# Side-chain changes in a minibinder against a Luteimicrobium STAS domain-containing protein

Target, a STAS domain-containing protein from Luteimicrobium: MHEQNNRTDPAGEPDGASVDVADELVGASIDEVSGVERDPGDVGVIVGSQRVRIVLAGEIDIDLEHDLRDAIGDAEDTGLPIEIDAHHVTFIDSSGVSFLAELASRANPPVRVLRAPPSMRFLLTVTRLDELVELVDVDPGLD

Starting binder: PPISFEDFLKYDNLFIRASEDNNVVLYERDKDGKLKILLEANLEKEDKEDVKKRIYSVVKDYDEKNKGIIKEKKQ

Predicted structure:
């Protein structure tokens, strides 16, 4: 194996007691500790005539850093109002939130976050990032 | 007082995550890279306002206990 968990055994040992997980990936994600299978995130950019849309899917965490920074930069370079389509986000942590917060702090007008799943919306509320972005439950309907 | 966005993010080793199965986990990573779960809740099983209050309480307690650690990292 390569350097990941041997055979991805999720229940073989107590958390942190088996060093084969911790030794292989110091700083491993909470998913490996909690037994959640990793599912890499994906980010895309769709440039429209009036808005640019950053599309998030899957797991939004530190592993997506480069792709997310590239997408944010591309979106900002358009000079258009920015929307984030979060409908397909399956996981987000405070690292992912930090990237959104950086974007939101620079954006004018405020970024709109579209269709964030209930747990993501909750996380944004707990971190109070919902005060920097506009949460929209549906596709805006300006079409 | 309620924890603000900046108060929450000022700790480099404190994290919170949410997943589509409505699981929310607050955890820390120590200097050795080991993860410690501080709170885990499921928003389908627990009242969201109660979970939010628990999260704020844990973060506030963490902040009071770890103020010196932040100053050391900022020196």
């Amino acid at each position: 194996m390569h350097e990941q968990n041997n055979r991805t055994d999720p229940a073989g040992e107590p958390d942190g007691a088996s060093v084969d997980v911790a030794d292989e990936l110091v700083g491993a994600s909470i998913d490996e500790v909690s037994g959640v299978e990793r599912d890499p995130g994906d980010v895309g950019v769709i440039v429209g005539s009036q808005r640019v849309r950053i599309v998030l899917a899957g797991e939004i965490d530190i592993d997506l850093e480069h792709d997310l920074r590239d997408a944010i930069g591309d979106a900002e370079d358009t000079g258009l109002p920015i929307e984030i389509d979060a409908h397909h986000v399956t996981f987000i942590d405070s690292s992912g939130v930090s990237f959104l917060a950086e974007l939101a702090s620079r954006a004018n007008p405020p970024v709109r976050v579209l269709r964030a799943p209930p747990s993501m919306r909750f996380l944004l509320t707990v971190t109070r990032l919902d005060e920097l972005v506009e949460l929209v439950d549906v596709d805006p309907g300006l079409d | 007082p309620p924890i603000s966005f900046e108060d929450f993010l000022k700790y480099d080793n404190l994290f919170i995550r949410a997943s589509e199965d409505n699981n929310v986990v607050l955890y820390e990573r120590d200097k050795d890279g080991k993860l410690k779960i501080l709170l885990e809740a499921n928003l389908e099983k627990e009242d969201k306002e109660d979970v939010k209050k628990r999260i704020y309480s844990v973060v506030k307690d963490y902040d009071e206990k770890n103020k010196g650690i932040i100053k050391e990292k900022k020196q």

All structures and changes in binding described here are predictions, not measurements.

## E to Y at position 20, V to T at position 24, K to R at position 48

Binder loop residue E20 shares a backbone hydrogen bond with target T90, while V24 (second strand) and K48 (helix) rest against target F122. The variant shows a predicted loss and is dropped. All three positions keep their partners, though binder L35 leaves target S29. Polar threonine may suit the aromatic F122 less well than valine.

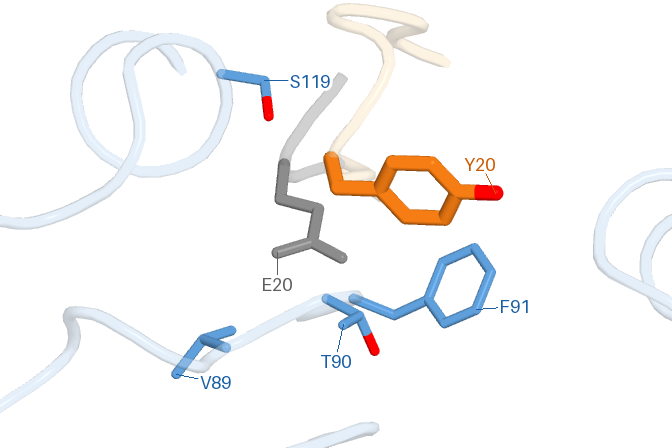
E to Y at position 20 near target T90 and F91, with the old side chain gray, the new one orange and target residues blue. Here and below, any dashes link polar atoms that lie close in one sampled model; a bond that most other predictions lack is treated as absent in the text.

## L to I at position 9, R to I at position 17, L to V at position 26

On the binder's first strand, R17 contacts target I30, F91 and D93 and forms a salt bridge with D31. Loop residue L9 grazes target S94 and S98; L26 has no stable partner. Predicted binding is essentially unchanged, so the parent stays. I17 keeps target F91 and D93 and adds V33 and S34, suggesting that the salt bridge is replaceable.

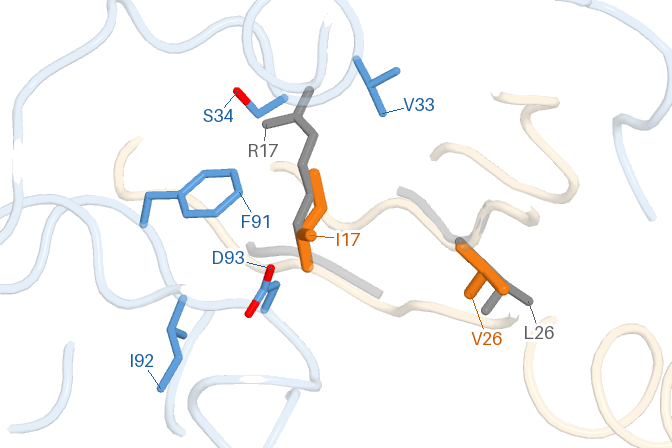
R to I at position 17 and L to V at position 26, with target V33, S34, F91 and D93.

## I to L at position 3, I to T at position 16

Binder I3, in a loop, skims target V126 and R128. I16, on the first strand, lies against target L123 and bonds to the S94 backbone. The modelled interaction gets weaker, and the parent is kept. T16 still reaches L123 but loses the hydrogen bond; a smaller, polar side chain probably fits this nonpolar spot poorly.

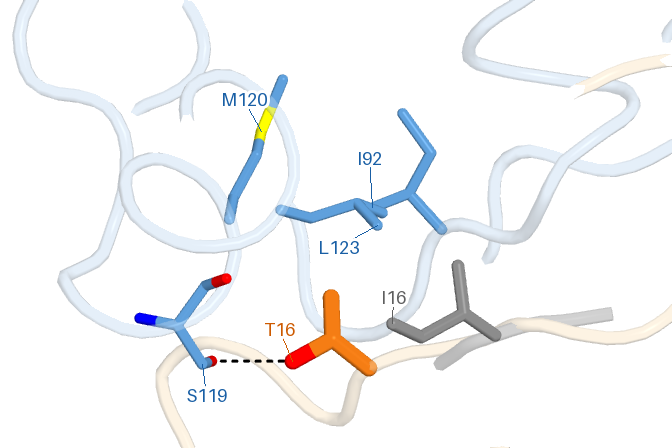
I to T at position 16, with target I92, M120 and L123.

## A to N at position 18, Y to L at position 27

Binder A18 pairs its backbone with target I92 and nestles against S119 and L123, while Y27, on the second strand, touches target I30. A large predicted loss rules this variant out. No reliable bound arrangement emerges. Asparagine may crowd the space that alanine occupies, although the change at 27 could also contribute.

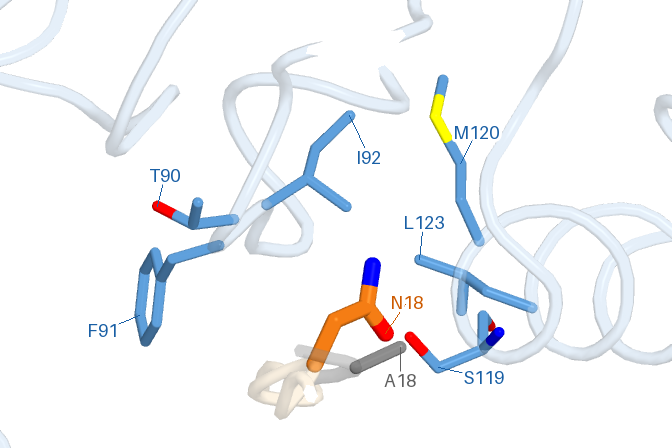
A to N at position 18, with target I92, S119 and L123.

## E to L at position 6, F to T at position 15

Binder loop residue E6 has no lasting contact, and F15, on the first strand, only brushes target S94 and S95. The result is a predicted gain, making this the new parent. L6 stays off the target, while T15 meets target D93. Threonine favors strands and may suit this polar patch, but its effect is not isolated.

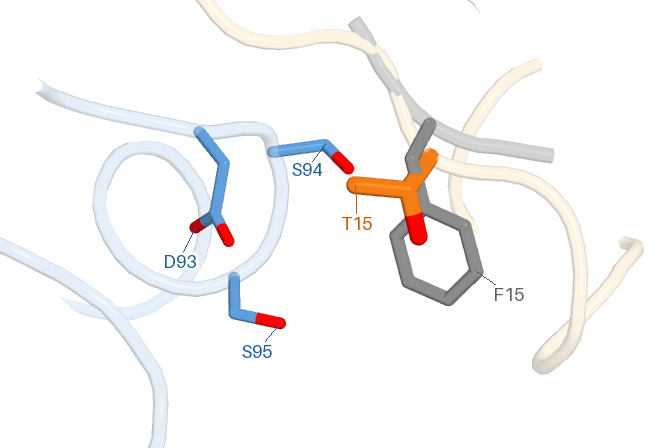
F to T at position 15, with target D93, S94 and S95.

## I to Q at position 16, R to D at position 17

Binder I16 holds target S94 and L123, and R17 bridges to target D31 beside I30, F91 and D93. The modelled interaction gets much weaker, and the parent stands. The binder's placement becomes uncertain. Plausibly, glutamine is too polar for L123 and aspartate is repelled by D31 and D93.

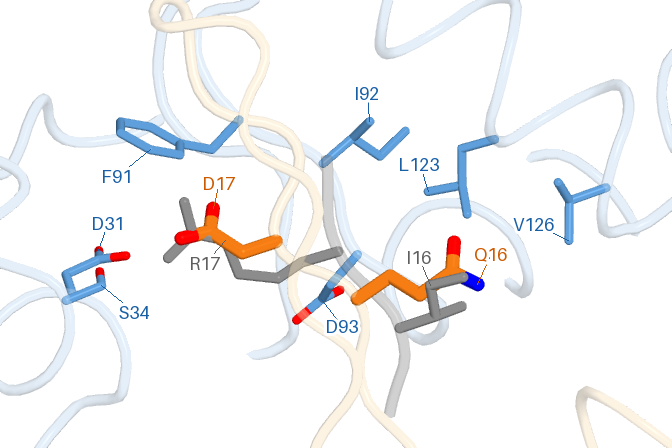
I to Q at position 16 and R to D at position 17, overlaid on the earlier pose with target D31, D93 and L123.

## R to Q at position 17, S to D at position 19

Binder R17 makes its salt bridge with target D31. Further along the strand, S19 touches target F91 and hydrogen-bonds through its backbone to target S119. The pair brings a predicted gain and is carried forward. Q17 keeps F91 and D93 without the salt bridge, and D19 keeps the S119 bond. These contacts do not explain the gain.

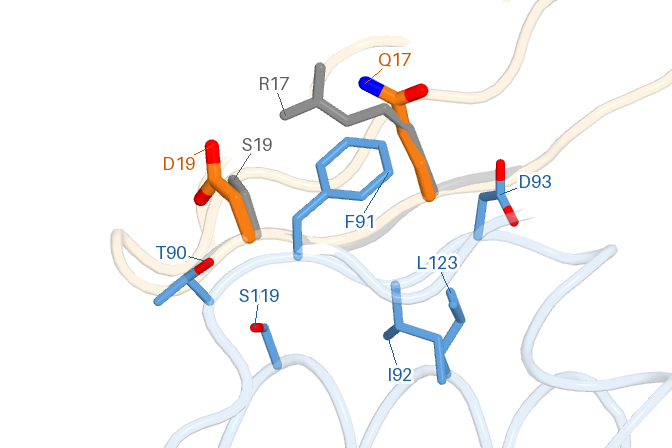
R to Q at position 17 and S to D at position 19, with target F91, D93 and S119.

## D to S at position 19, I to V at position 55

Binder D19 bonds to target S119, and helix residue I55 leans on target F122 and V126. Together the changes give a predicted loss and are discarded. S19 preserves the bond, but V55 loses both partners, so valine is probably too short. Removing the aspartate may also matter.

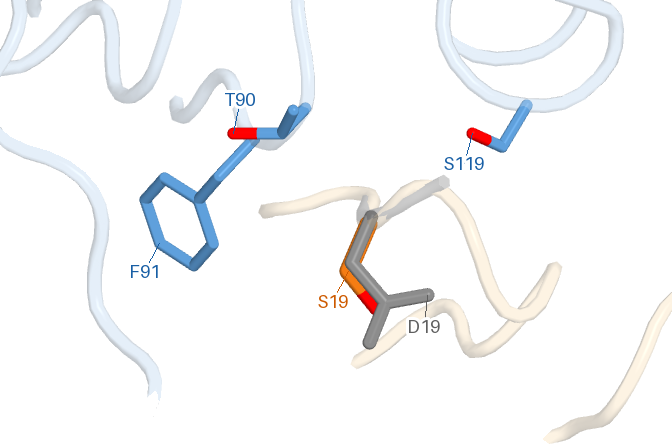
D to S at position 19, with target T90, F91 and S119.

## I to F at position 16, L to N at position 43

Binder I16 sits against target S94 and L123, and loop residue L43 covers target S119 and F122. The predicted loss is large, so the parent remains. The binder shifts, F16 keeps its backbone bonds, and N43 retains only F122. The ring may be too bulky, or asparagine too polar a cover for F122.

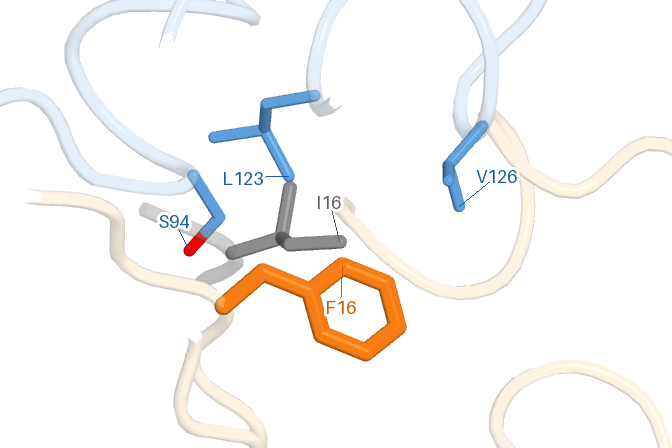
I to F at position 16, with target S94, L123 and V126.

## N to L at position 22, S to K at position 57

On the binder's second strand, N22 lightly touches target P118 and S119; helix residue S57 has no regular partner. The modelled interaction holds about level, and neither change is adopted. In a shifted pose, L22 settles onto both target residues and binder D19 forms a salt bridge with target R38. Binder L43 leaves S119, perhaps offsetting these additions.

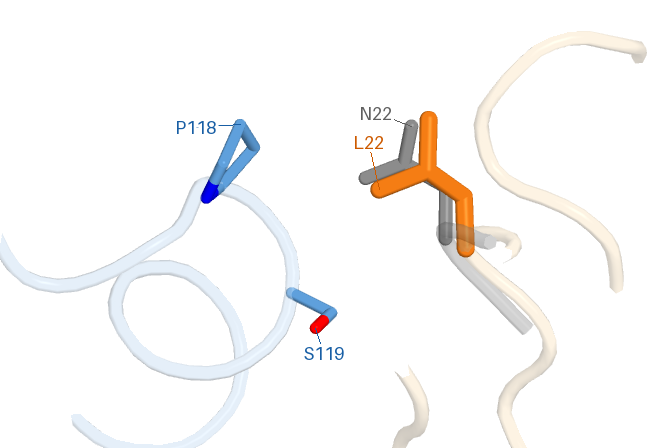
N to L at position 22, with target P118 and S119.

## L to F at position 9, D to Q at position 32

Of these binder loop residues, L9 contacts target S94 and D32 makes no persistent contact. Predicted binding hardly moves, leaving the parent in place. F9 extends to target V97 and T127, and Q32 grazes target D23 and V26. Position 9 appears to have room for a ring without needing one.

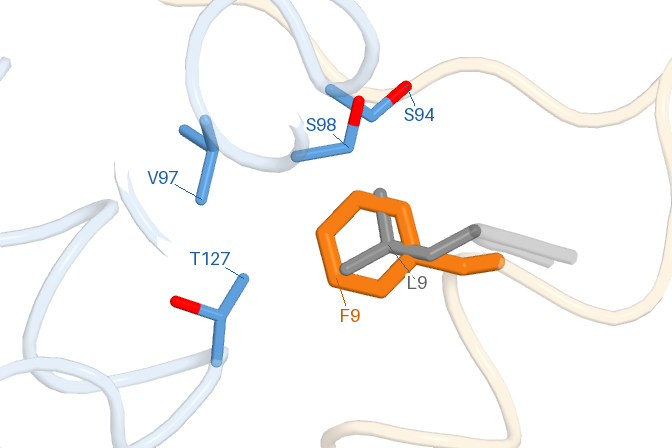
L to F at position 9, with target S94, V97 and T127.

## G to L at position 33, L to W at position 35

On the binder's third strand, G33 stays clear of the target and L35 rests on target I30. The modelled interaction weakens, and the variant is set aside. Neither new residue finds a stable partner, and binder T15 loses target D93. Tryptophan may not fit against I30, or replacing glycine may strain the backbone.

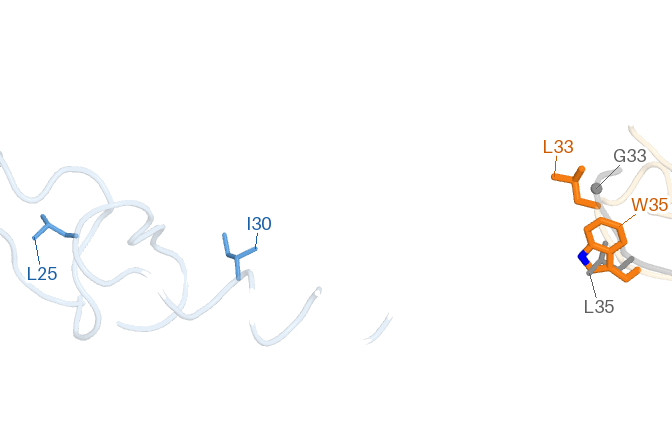
L to W at position 35 and G to L at position 33, with target L25 and I30.

## S to T at position 4, I to L at position 16

Binder S4, in a loop, just reaches target R128, while I16 contacts target S94 and L123. There is no clear predicted change, and the parent is retained. The pose shifts, with L16 keeping its backbone bonds and L123 while adding target V126. Leucine's similar size and nonpolar character probably make it an acceptable substitute.

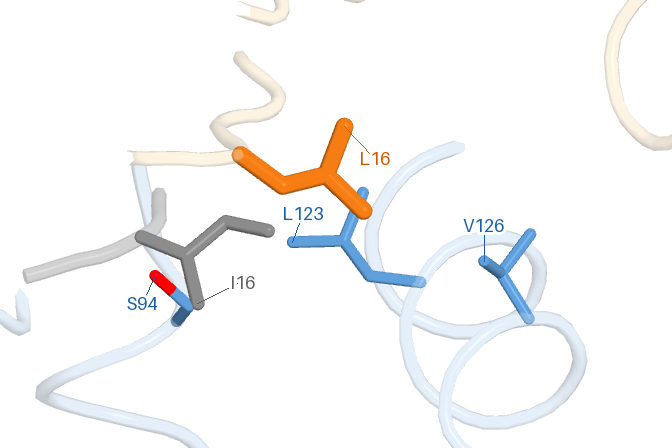
I to L at position 16, with target S94, L123 and V126.

## L to I at position 9, Q to R at position 17, D to E at position 30

Binder L9 touches target S94, Q17 lies on target F91 and D93, and D30, on the second strand, has no stable partner. A predicted loss follows, so the parent stays. I9 leaves S94, and R17 keeps glutamine's partners without regaining the D31 salt bridge. Arginine's charge may therefore bring little here.

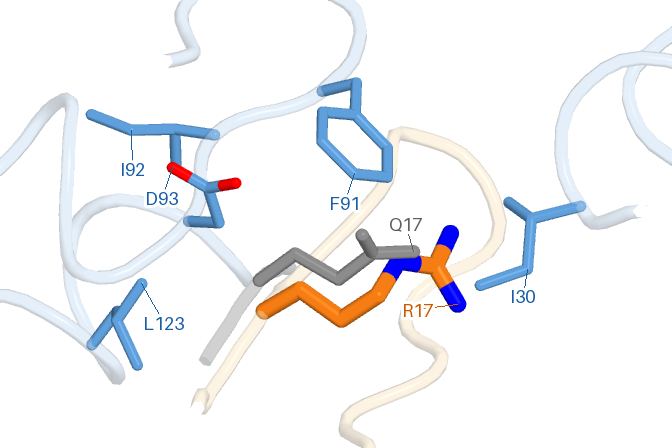
Q to R at position 17, with target I30, F91 and D93.

## F to A at position 8, Q to L at position 17, D to N at position 30

Binder loop residue F8 skims target T127, Q17 meets target F91 and D93, and D30 is away from the interface. The modelled interaction is weaker, and the changes are dropped. L17 adds target I30, while A8 loses touch. Removing the ring may loosen the binder's loop, though the contacts leave the cause unclear.

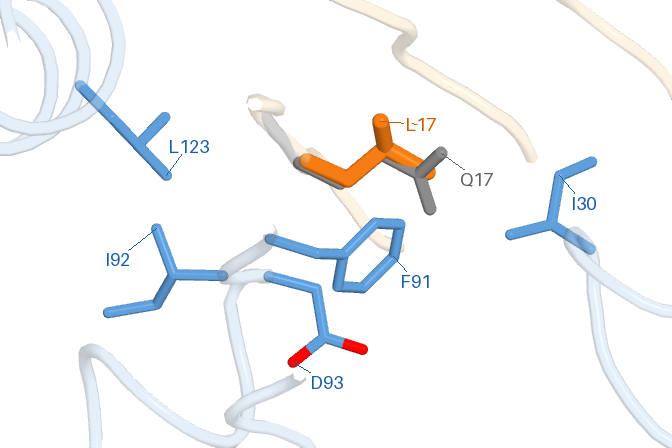
Q to L at position 17, with target I30, F91 and D93.

## F to L at position 8, I to L at position 16, L to V at position 35

Binder F8 brushes target T127, I16 contacts target S94 and L123, and L35 touches target I30. Predicted binding stays near that of the parent, which is kept. In a shifted pose, L16 reaches target V126 and V35 holds target I30 and V33. These conservative changes seem to preserve the nonpolar fit.

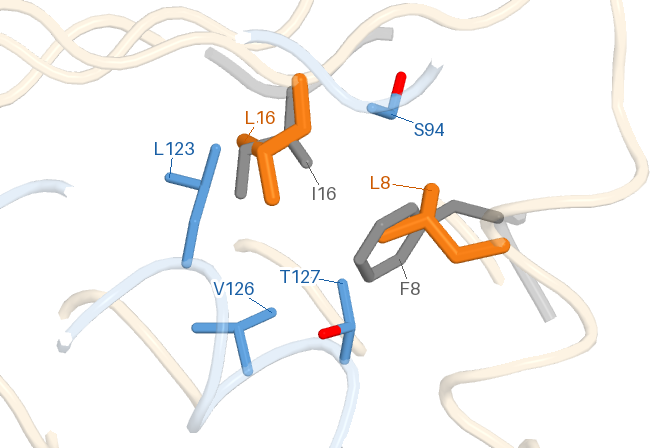
I to L at position 16 and F to L at position 8, with target L123, V126 and T127.

## I to L at position 16, N to L at position 22, K to P at position 48

Binder I16 lies against target S94 and L123, N22 grazes target P118 and S119, and K48 contacts target F122. This variant shows a predicted gain and becomes the parent. L16 adds target V126, L22 sits firmly on P118 and S119, and P48 keeps F122. Neither leucine brought a predicted gain in earlier variants, so the benefit may come from their combination or from proline's rigid, nonpolar ring.

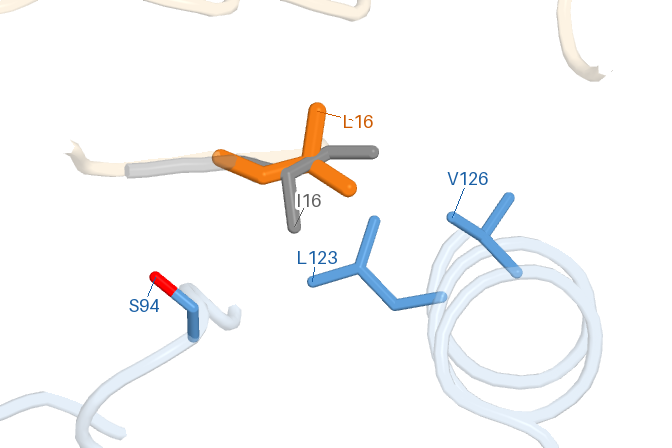
I to L at position 16, with target S94, L123 and V126.

## The final design and what the target favors

The best design carries L6, T15, L16, Q17, D19, L22 and P48. It shows a large predicted gain over the start, and its interface is modelled with confidence.

Final binder: PPISFLDFLKYDNLTLQADEDLNVVLYERDKDGKLKILLEANLEKEDPEDVKKRIYSVVKDYDEKNKGIIKEKKQ

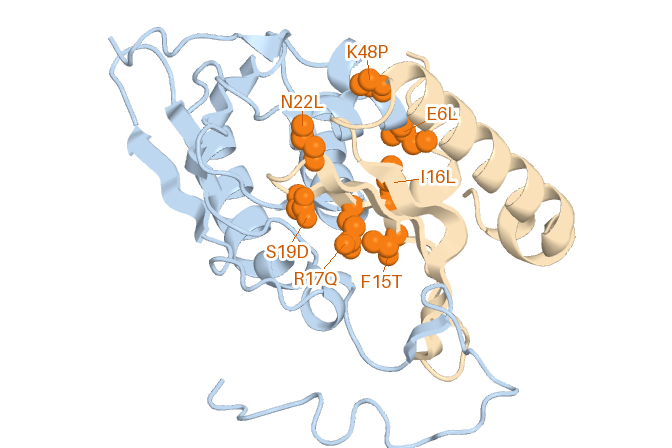
The final complex, with the target pale blue, the binder pale orange and side chains that differ from the start as orange spheres.

The predictions favor a binder strand whose backbone pairs with target S94, I92 and T90 through positions 16, 18 and 20. Along it they favor threonine at 15, leucine or isoleucine at 16 against target L123, neutral glutamine at 17, a small residue at 18, and aspartate at 19, where it can reach target R38.

Nonpolar contacts flank this strand. Binder V24, L43, P48, V51 and I55 surround target F122, with I55 and Y56 on target V126 and L22 on target P118. Binder V25, Y27, L35 and I37 cover target I30.

Because changes came in groups, the cautions are inferences. The predictions disfavor polar or aromatic residues at 16, an acid at 17, a larger residue at 18, tryptophan at 35, and shorter or more polar side chains around target F122.